# Fitting a nanobody to a DUF551 phage protein

The target, a DUF551 domain-containing protein from an unclassified Caudoviricetes phage: MDKWISTSDRLPEPEKEVLAFCRTRGGVDYSCVAIYIAPGTPREESTINWDCDACRYDDERDECFVVPGWYEMLKNWDEYVCVGIEDDVTHWMELPEVPEEGKNGRG

The starting nanobody: EVQLVESGGGVVQPGGSLRLSCVASRIIVEYSVMAWYRQTPGNQRDWLATILGDSPPIYADSVKGRFTVSRDNAKNTVYLQMNSLRPEDTALYYCRDLLNNYWGQGTLVTVSS

A model of the two together, with the target as the first chain:
């Protein structure tokens, strides 16, 4: 748990991929790559604007907003899909940075 | 695209040990987020462990203390050392790249008398 950050302490920068630690209602833990969507995120300004199921109409603002919460990032060869996480996201951690030398592979 | 190839599965007696390997191509496992899962027939794949960067690996409670994930960066390989095996550990074991969402084909582990 050295680098885990509790979601009760702070949330990550919105829209940034992180490693999330999740717990189902049955008490099963797992980890996944996820993003956090902050309240009030307009559909057109979000990385998941193409997922209509994640959006709701707001009568007061007369526009659509992404439902705030956590979304699992599922990247396939033929599509990118964000799936809302209904389980409890209790912790998150930063993904690793890729060093310049590691990226080139020369030693 | 990413390719992940698991190996090392087999038949082992209860209390025994096995070491699984996952060899990756087209990614560098050191800079990705690598995980192990297992699946029994008719059930969803269960997450077991995740390794990323220089952080200590994280484990599901069901395998904590018995399973150890490690990585050999020179061979671009992730390992799952399984000790104190039980019949309920019988499953098809998968390696997964969480960043790119690629799965291996799996390697079968059978724990039986």
């Amino acid at each position: 748990m050295d680098k885990w950050i509790s979601t009760s302490d702070r949330l990550p920068e919105p829209e940034k991929e992180v490693l999330a630690f999740c717990r189902t209602r049955g008490g099963v833990d797992y980890s996944c790559v996820a993003i956090y969507i902050a309240p009030g995120t307009p559909r057109e300004e979000s990385t998941i604007n193409w997922d209509c199921d994640a959006c709701r109409y707001d009568d007061e603002r007369d526009e659509c907003f992404v439902v705030p919460g956590w979304y699992e990032m599922l990247k396939n060869w033929d599509e990118y899909v964000c799936v809302g996480i209904e389980d409890d996201v209790t912790h998150w951690m930063e993904l690793p940075e890729v060093p310049e030398e590691g990226k080139n592979g020369r030693g | 695209e990413v390719q992940l190839v698991e190996s090392g599965g087999g038949v082992v007696q209860p209390g025994g040990s096995l070491r699984l390997s996952c060899v990756a191509s087209r990614i560098i496992v050191e800079y990705s987020v690598m995980a192990w899962y297992r699946q029994t027939p008719g059930n969803q794949r269960d997450w077991l462990a995740t390794i990323l960067g220089d952080s200590p690996p994280i484990y599901a409670d069901s395998v904590k203390g018995r399973f150890t994930v490690s990585r050999d960066n020179a061979k671009n390989t992730v390992y799952l050392q399984m000790n104190s095996l039980r019949p309920e550990d019988t499953a098809l074991y998968y390696c997964r790249d969480l960043l790119n969402n690629y799965w291996g084909q799996g390697t079968l582990v059978t724990v039986s008398s």

Both chains are numbered sequentially, without an antibody numbering scheme. Every structure and effect on binding described here came from computation, not experiment.

The site combined a largely hydrophobic strand surface with neighboring loops. Framework W47 of the binder lay against target F21, D29, Y30 and S31, and both W47 and binder T50 hydrogen-bonded to S31. From CDR2, L52 met target L19 and M93, and I58 met target W4 and F21. CDR1 placed Y31 against target V98 and P99. From CDR3, L99 met target V33 and L95, N101 met target K75, and R96 formed a salt bridge with target E72.

Each mutant was built on and compared with the best design so far, called the template. Changes always refer to binder residues.

## 1. I28→D

The I28→D mutant looked like a better binder than the starting design in the prediction. In CDR1, I28 had only grazed target G102, and the aspartate made no lasting contact. The contacts did not explain the gain, though an exposed position may suit a charged side chain better than a greasy one. This mutant became the template.

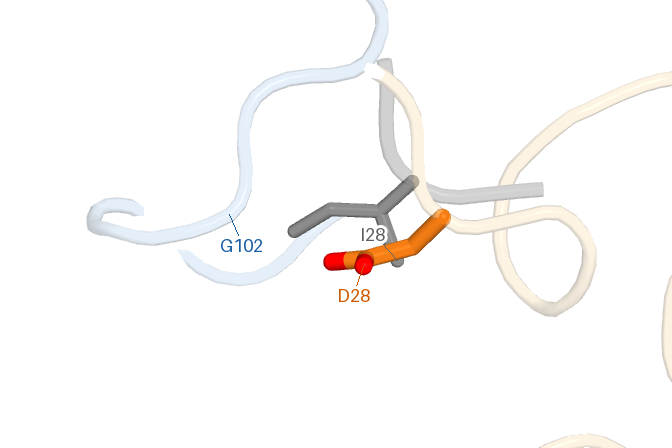
I28→D near target G102, with the old side chain gray, the new one orange and target residues blue. These views use one predicted model apiece and draw its polar contacts as dashes; the text goes by what most predictions agree on, which may be fewer bonds.

## 2. L99→F

Against the target, L99→F made for a much worse predicted binder. The CDR3 leucine had rested on target V33, but with phenylalanine the complex could not be modelled reliably. Perhaps this template could not accommodate the larger, rigid ring. The template was kept.

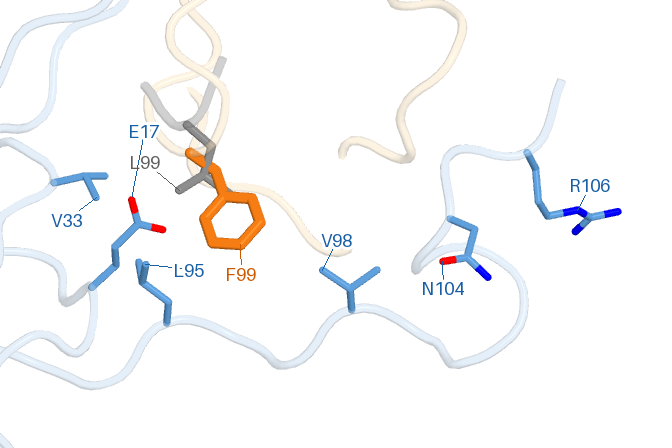
L99→F with target E17, V33, L95 and R106.

## 3. L52→Y

L52→Y was expected to weaken binding greatly. In CDR2, L52 had nestled among target L19, M93, L95 and P96, while the mutant had no dependable placement. A bulky ring with a polar tip was probably a poor match for that nonpolar patch, and leucine stayed.

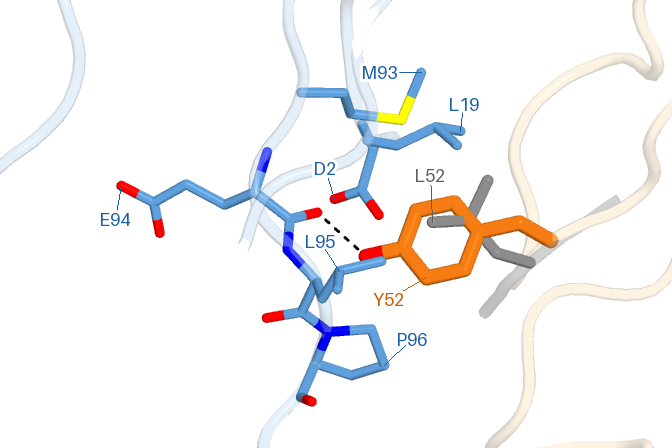
L52→Y with target L19, M93, L95 and P96.

## 4. L52→P/L98→I

Modelled with the target, L52→P/L98→I was seemingly a weaker binder. Besides altering the same CDR2 contact, it replaced a CDR3 leucine that had brushed target L19, S31 and V33. The mutant's position on the target was uncertain. Proline restricts the backbone and isoleucine branches close to it, so either could have distorted its loop. Neither was kept.

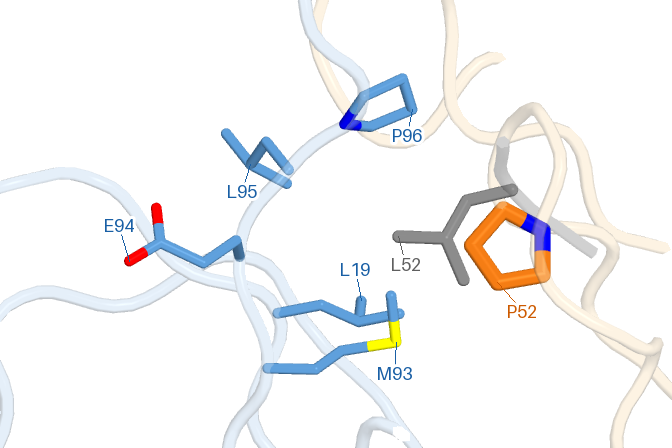
L52→P with target L19, M93, L95 and P96.

## 5. N100→D

The N100→D mutant looked neither better nor worse than the template in the prediction. Both side chains at this CDR3 position made only glancing contact with target K75. A negative charge near a lysine can be attractive, but such loose proximity apparently offered little. Asparagine stayed.

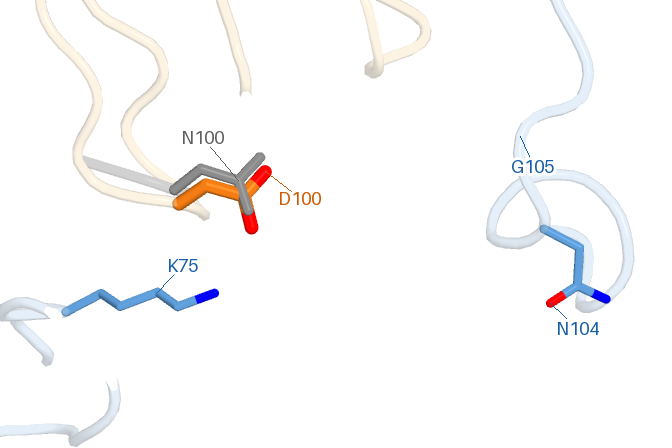
N100→D with target K75, N104 and G105.

## 6. R26→F/L52→V

R26→F/L52→V made for a better predicted binder. Position 26 in CDR1 had no persistent target contact before or after. V52 kept the leucine's contacts with target L19, M93 and P96 but gave up L95, while binder V33 gained a contact with target L19. The shorter side chain may have let the surfaces settle together, although neither change was tested alone. Both entered the template.

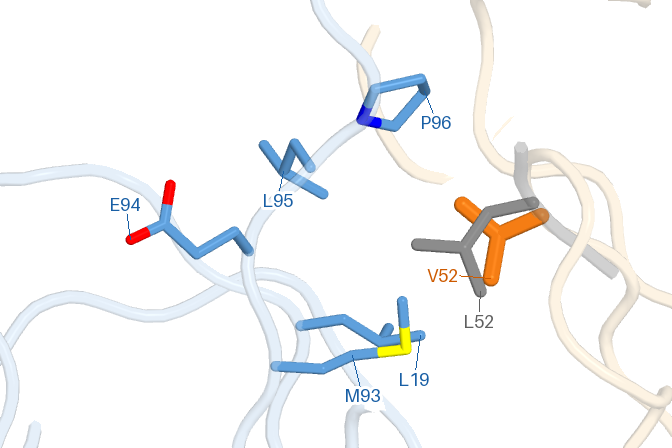
L52→V with target L19, M93, L95 and P96.

## 7. I27→V/Y31→W

I27→V/Y31→W was expected to weaken binding. In CDR1, neither residue at position 27 engaged the target, and W31 lay against target P99 as the tyrosine had. Binder V33, however, lost its contact with target L19. That suggested a small shift in the interface, which could not be pinned on either change. The template stood.

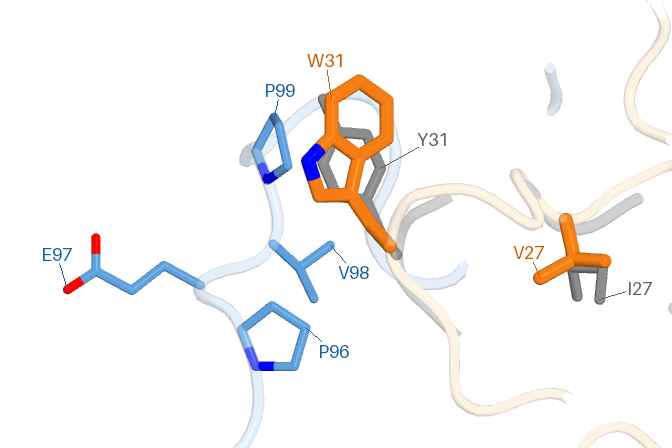
I27→V/Y31→W with target P96, E97, V98 and P99.

## 8. Y31→W/S55→A

In the modelled complex, Y31→W/S55→A was seemingly a stronger binder. The partners stayed the same: target P99 for position 31, and target M93 for position 55 in CDR2. Tryptophan offers proline a broad face, and alanine is a less polar neighbor for methionine than serine is. Either could have helped, but W31 had also been in the previous, poorer mutant, so it was no guarantee of improvement. Both changes were carried forward.

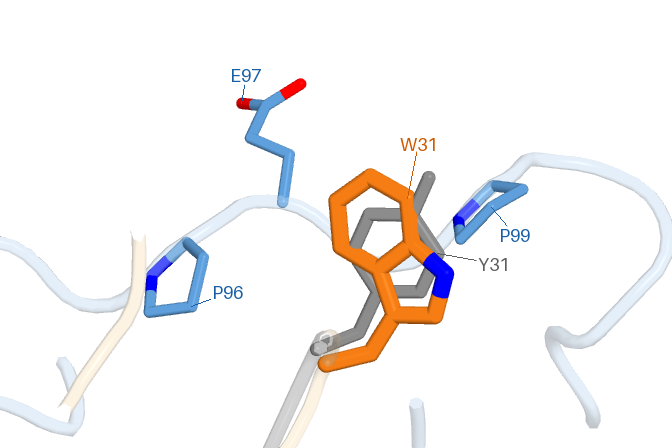
Y31→W with target P96, E97 and P99.

## 9. L99→F

On the updated template, the L99→F mutant looked like a worse predicted binder. This time the ring could be placed, reaching target E17, L95 and R106 as well as the leucine's partner, target V33. Meanwhile, binder V52 lost target L19. The wider contact may have come at the expense of fit elsewhere, and the change was not adopted.

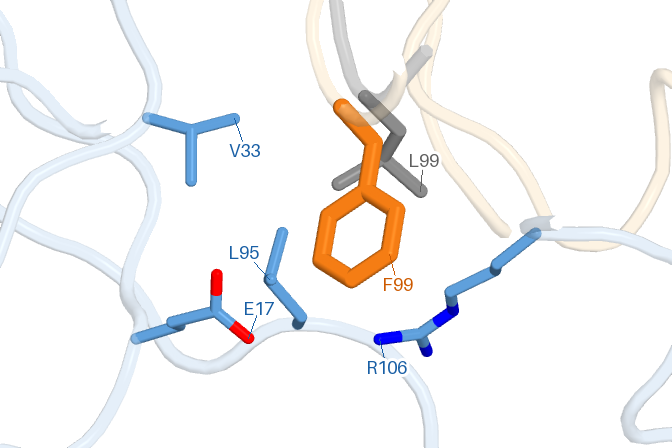
L99→F with target E17, V33, L95 and R106.

## 10. W31→L/D54→E

W31→L/D54→E made for a worse predicted binder. L31 gave up the contact with target P99 and only skimmed target N104. In CDR2, D54 had lightly touched target K3, whereas E54 found no regular partner. Binder V33 also lost target L19. Removing the ring from the proline was a plausible cause, though it was not isolated. The template was retained.

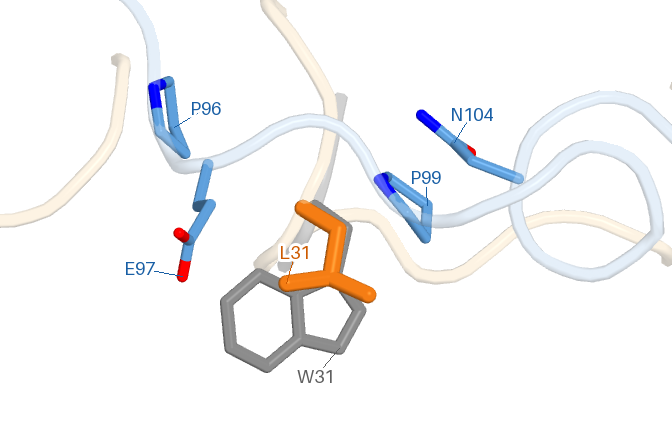
W31→L with target P96, E97, P99 and N104.

## 11. D54→E/L98→A

D54→E/L98→A was expected to weaken binding greatly. E54 again lost touch with target K3. L98 had loosely bordered target L19, S31, C32 and V33, but alanine reached only the last of these.

The surroundings rearranged as well. Binder V33 and V52 both lost target L19, binder V33 met target V33, binder T50 met target L19, and binder R96 formed a salt bridge with target E72. The new contacts evidently did not compensate. L98 may have been a useful space filler, though the two changes could not be separated. Both were discarded.

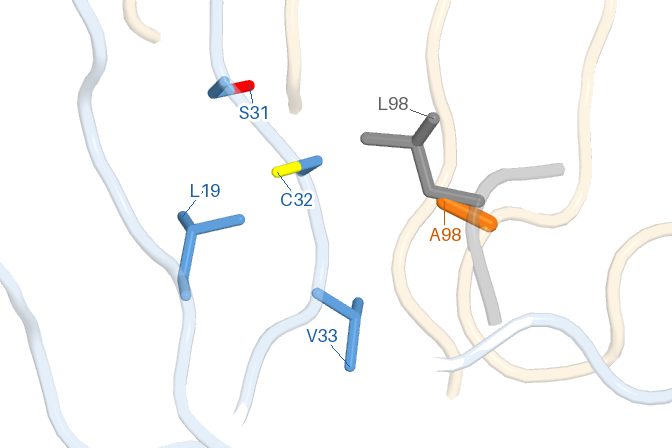
L98→A with target L19, S31, C32 and V33.

## 12. S32→G/L99→F

Modelled in complex, S32→G/L99→F was seemingly a stronger binder. F99 again spread from target V33 to E17, L95 and R106. In CDR1, S32 had made no regular contact, but G32 lightly touched target R106, and the neighboring W31 gained a backbone hydrogen bond to that arginine. Binder V33 and V52 both lost target L19.

Mutant 9 had put F99 alone on this same template, so the glycine accounted for the reversal. Its small size and flexibility may have let CDR1 approach R106. Whether it would have helped without F99 was not tested. The pair entered the template.

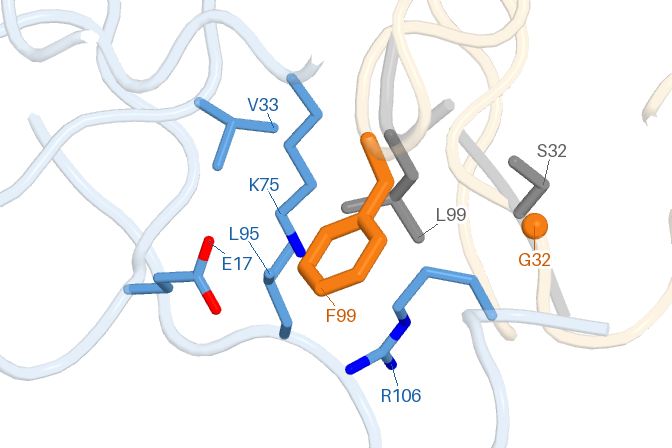
S32→G/L99→F with target E17, V33, L95 and R106.

## 13. D28→E/A55→L

The D28→E/A55→L mutant looked like a far worse binder in the prediction. Position 28 traded faint contacts with target R106 and G107 for equally faint ones with E101, G102, N104 and G105, and binder W31 gained target G102. L55 touched target P96 in addition to M93, but binder V52 lost M93 and binder I58 lost target F21. The leucine may have wedged CDR2 away from the surface, although E28 could also have contributed. Neither was kept.

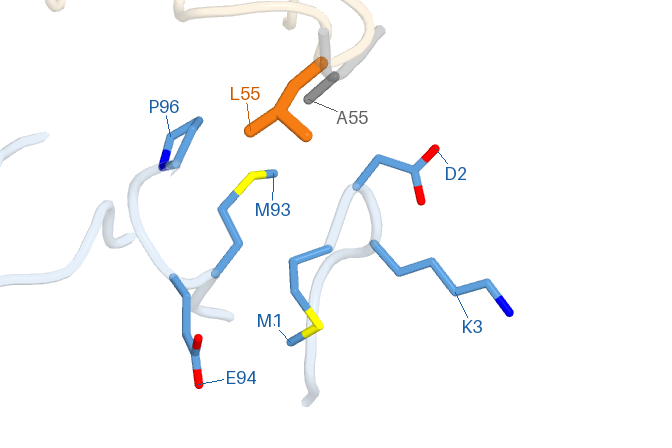
A55→L with target K3, M93, E94 and P96.

## 14. Y102→K

Y102→K made for a worse predicted binder. Neither side chain at this CDR3 position held a target contact, so the contacts offered no explanation. The tyrosine may have supported the loop's shape, and it stayed.

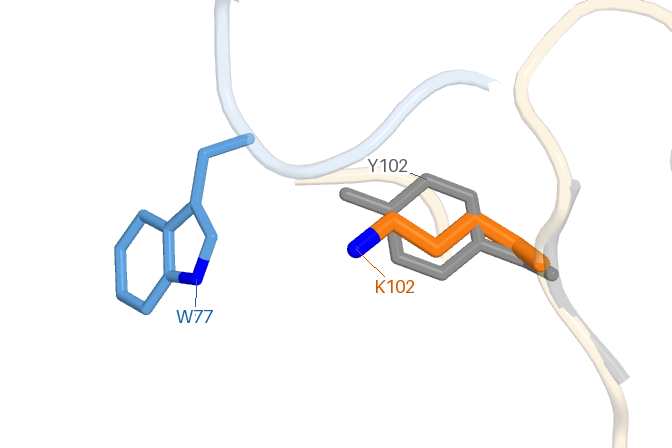
Y102→K with target W77.

## 15. I27→V

I27→V was expected to leave binding about as it was. I27 had by now come to rest on target G107, while valine only brushed target N104 and G105. Contact with this glycine-rich tail apparently mattered little at position 27. The template was unchanged.

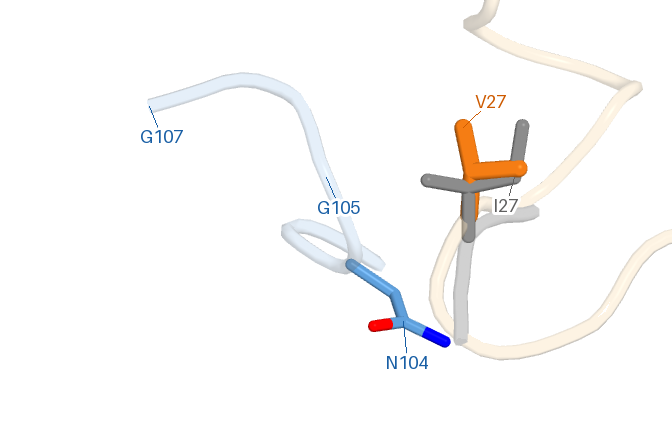
I27→V with target N104, G105 and G107.

## 16. G53→N/D54→Y

As modelled, G53→N/D54→Y was seemingly a much weaker binder. In CDR2, G53 had just reached target P96, and D54 target K3. The mutant yielded no trustworthy arrangement of the complex. The loop may have needed glycine's flexibility or lacked room for tyrosine. Both original residues stayed.

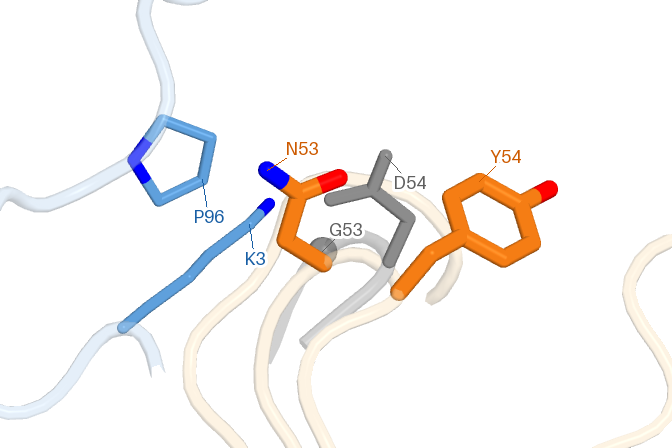
G53→N/D54→Y with target K3 and P96.

## 17. R96→T/F99→N

The R96→T/F99→N mutant looked like a far worse predicted binder. In the template's CDR3, R96 only skirted target E72 and L74, while F99 lay against target E17, V33, L95 and R106. The mutant could not be placed with confidence. Exchanging that ring for a small polar group was a likely liability, but losing the arginine may also have mattered. Neither change was kept.

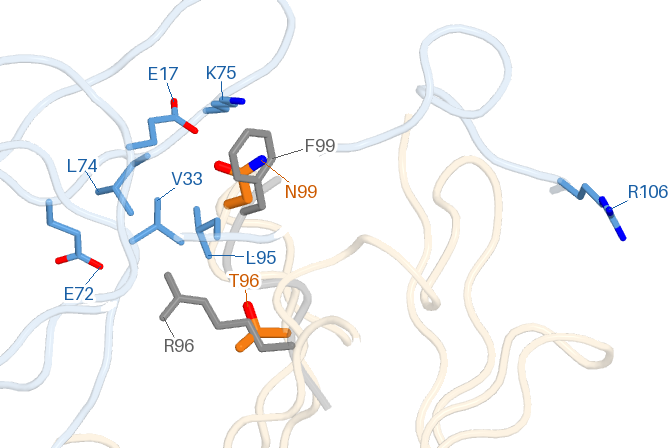
R96→T/F99→N with target E17, V33, E72, L74, L95 and R106.

## The resulting design

Mutant 12 was the best overall. It carried R26→F/I28→D/Y31→W/S32→G/L52→V/S55→A/L99→F, had a confidently modelled interface, and was predicted to bind far better than the starting nanobody.

Its sequence: EVQLVESGGGVVQPGGSLRLSCVASFIDVEWGVMAWYRQTPGNQRDWLATIVGDAPPIYADSVKGRFTVSRDNAKNTVYLQMNSLRPEDTALYYCRDLFNNYWGQGTLVTVSS

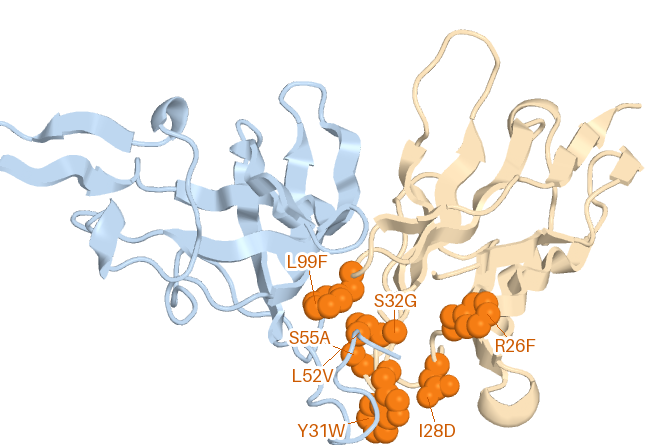
The final complex, with the target pale blue, the binder pale orange and side chains that differ from the start as orange spheres.

## What the target wants from a binder

The predictions favored a mostly hydrophobic face secured by hydrogen bonds. Binder W47 and I58 covered the area around target F21, W47 and T50 hydrogen-bonded to target S31, and N101 hydrogen-bonded to the backbone of target K75. These positions were never varied, so their importance was inferred from contacts alone. Binder D61 remained near the like charge of target D29, a possible untested weakness.

Beside target M93 and P96, the favored CDR2 had compact nonpolar residues, with valine at 52 and alanine at 55. CDR1 did best with an aromatic ring at 31 against target P99, and with aspartate rather than isoleucine at 28. At 99, the predictions favored a hydrophobic side chain against target V33 and L95, but phenylalanine paid off only together with glycine at 32, when both loops engaged target R106.

They argued against tyrosine at 52 and lysine at 102. Less certainly, since these changes came in pairs, they disfavored proline at 52, larger residues at 53 to 55, loss of the ring at 31, replacement of L98 or R96, and a small polar residue at 99. Extra contacts alone were a poor guide, because several mutants gained them while losing their fit elsewhere.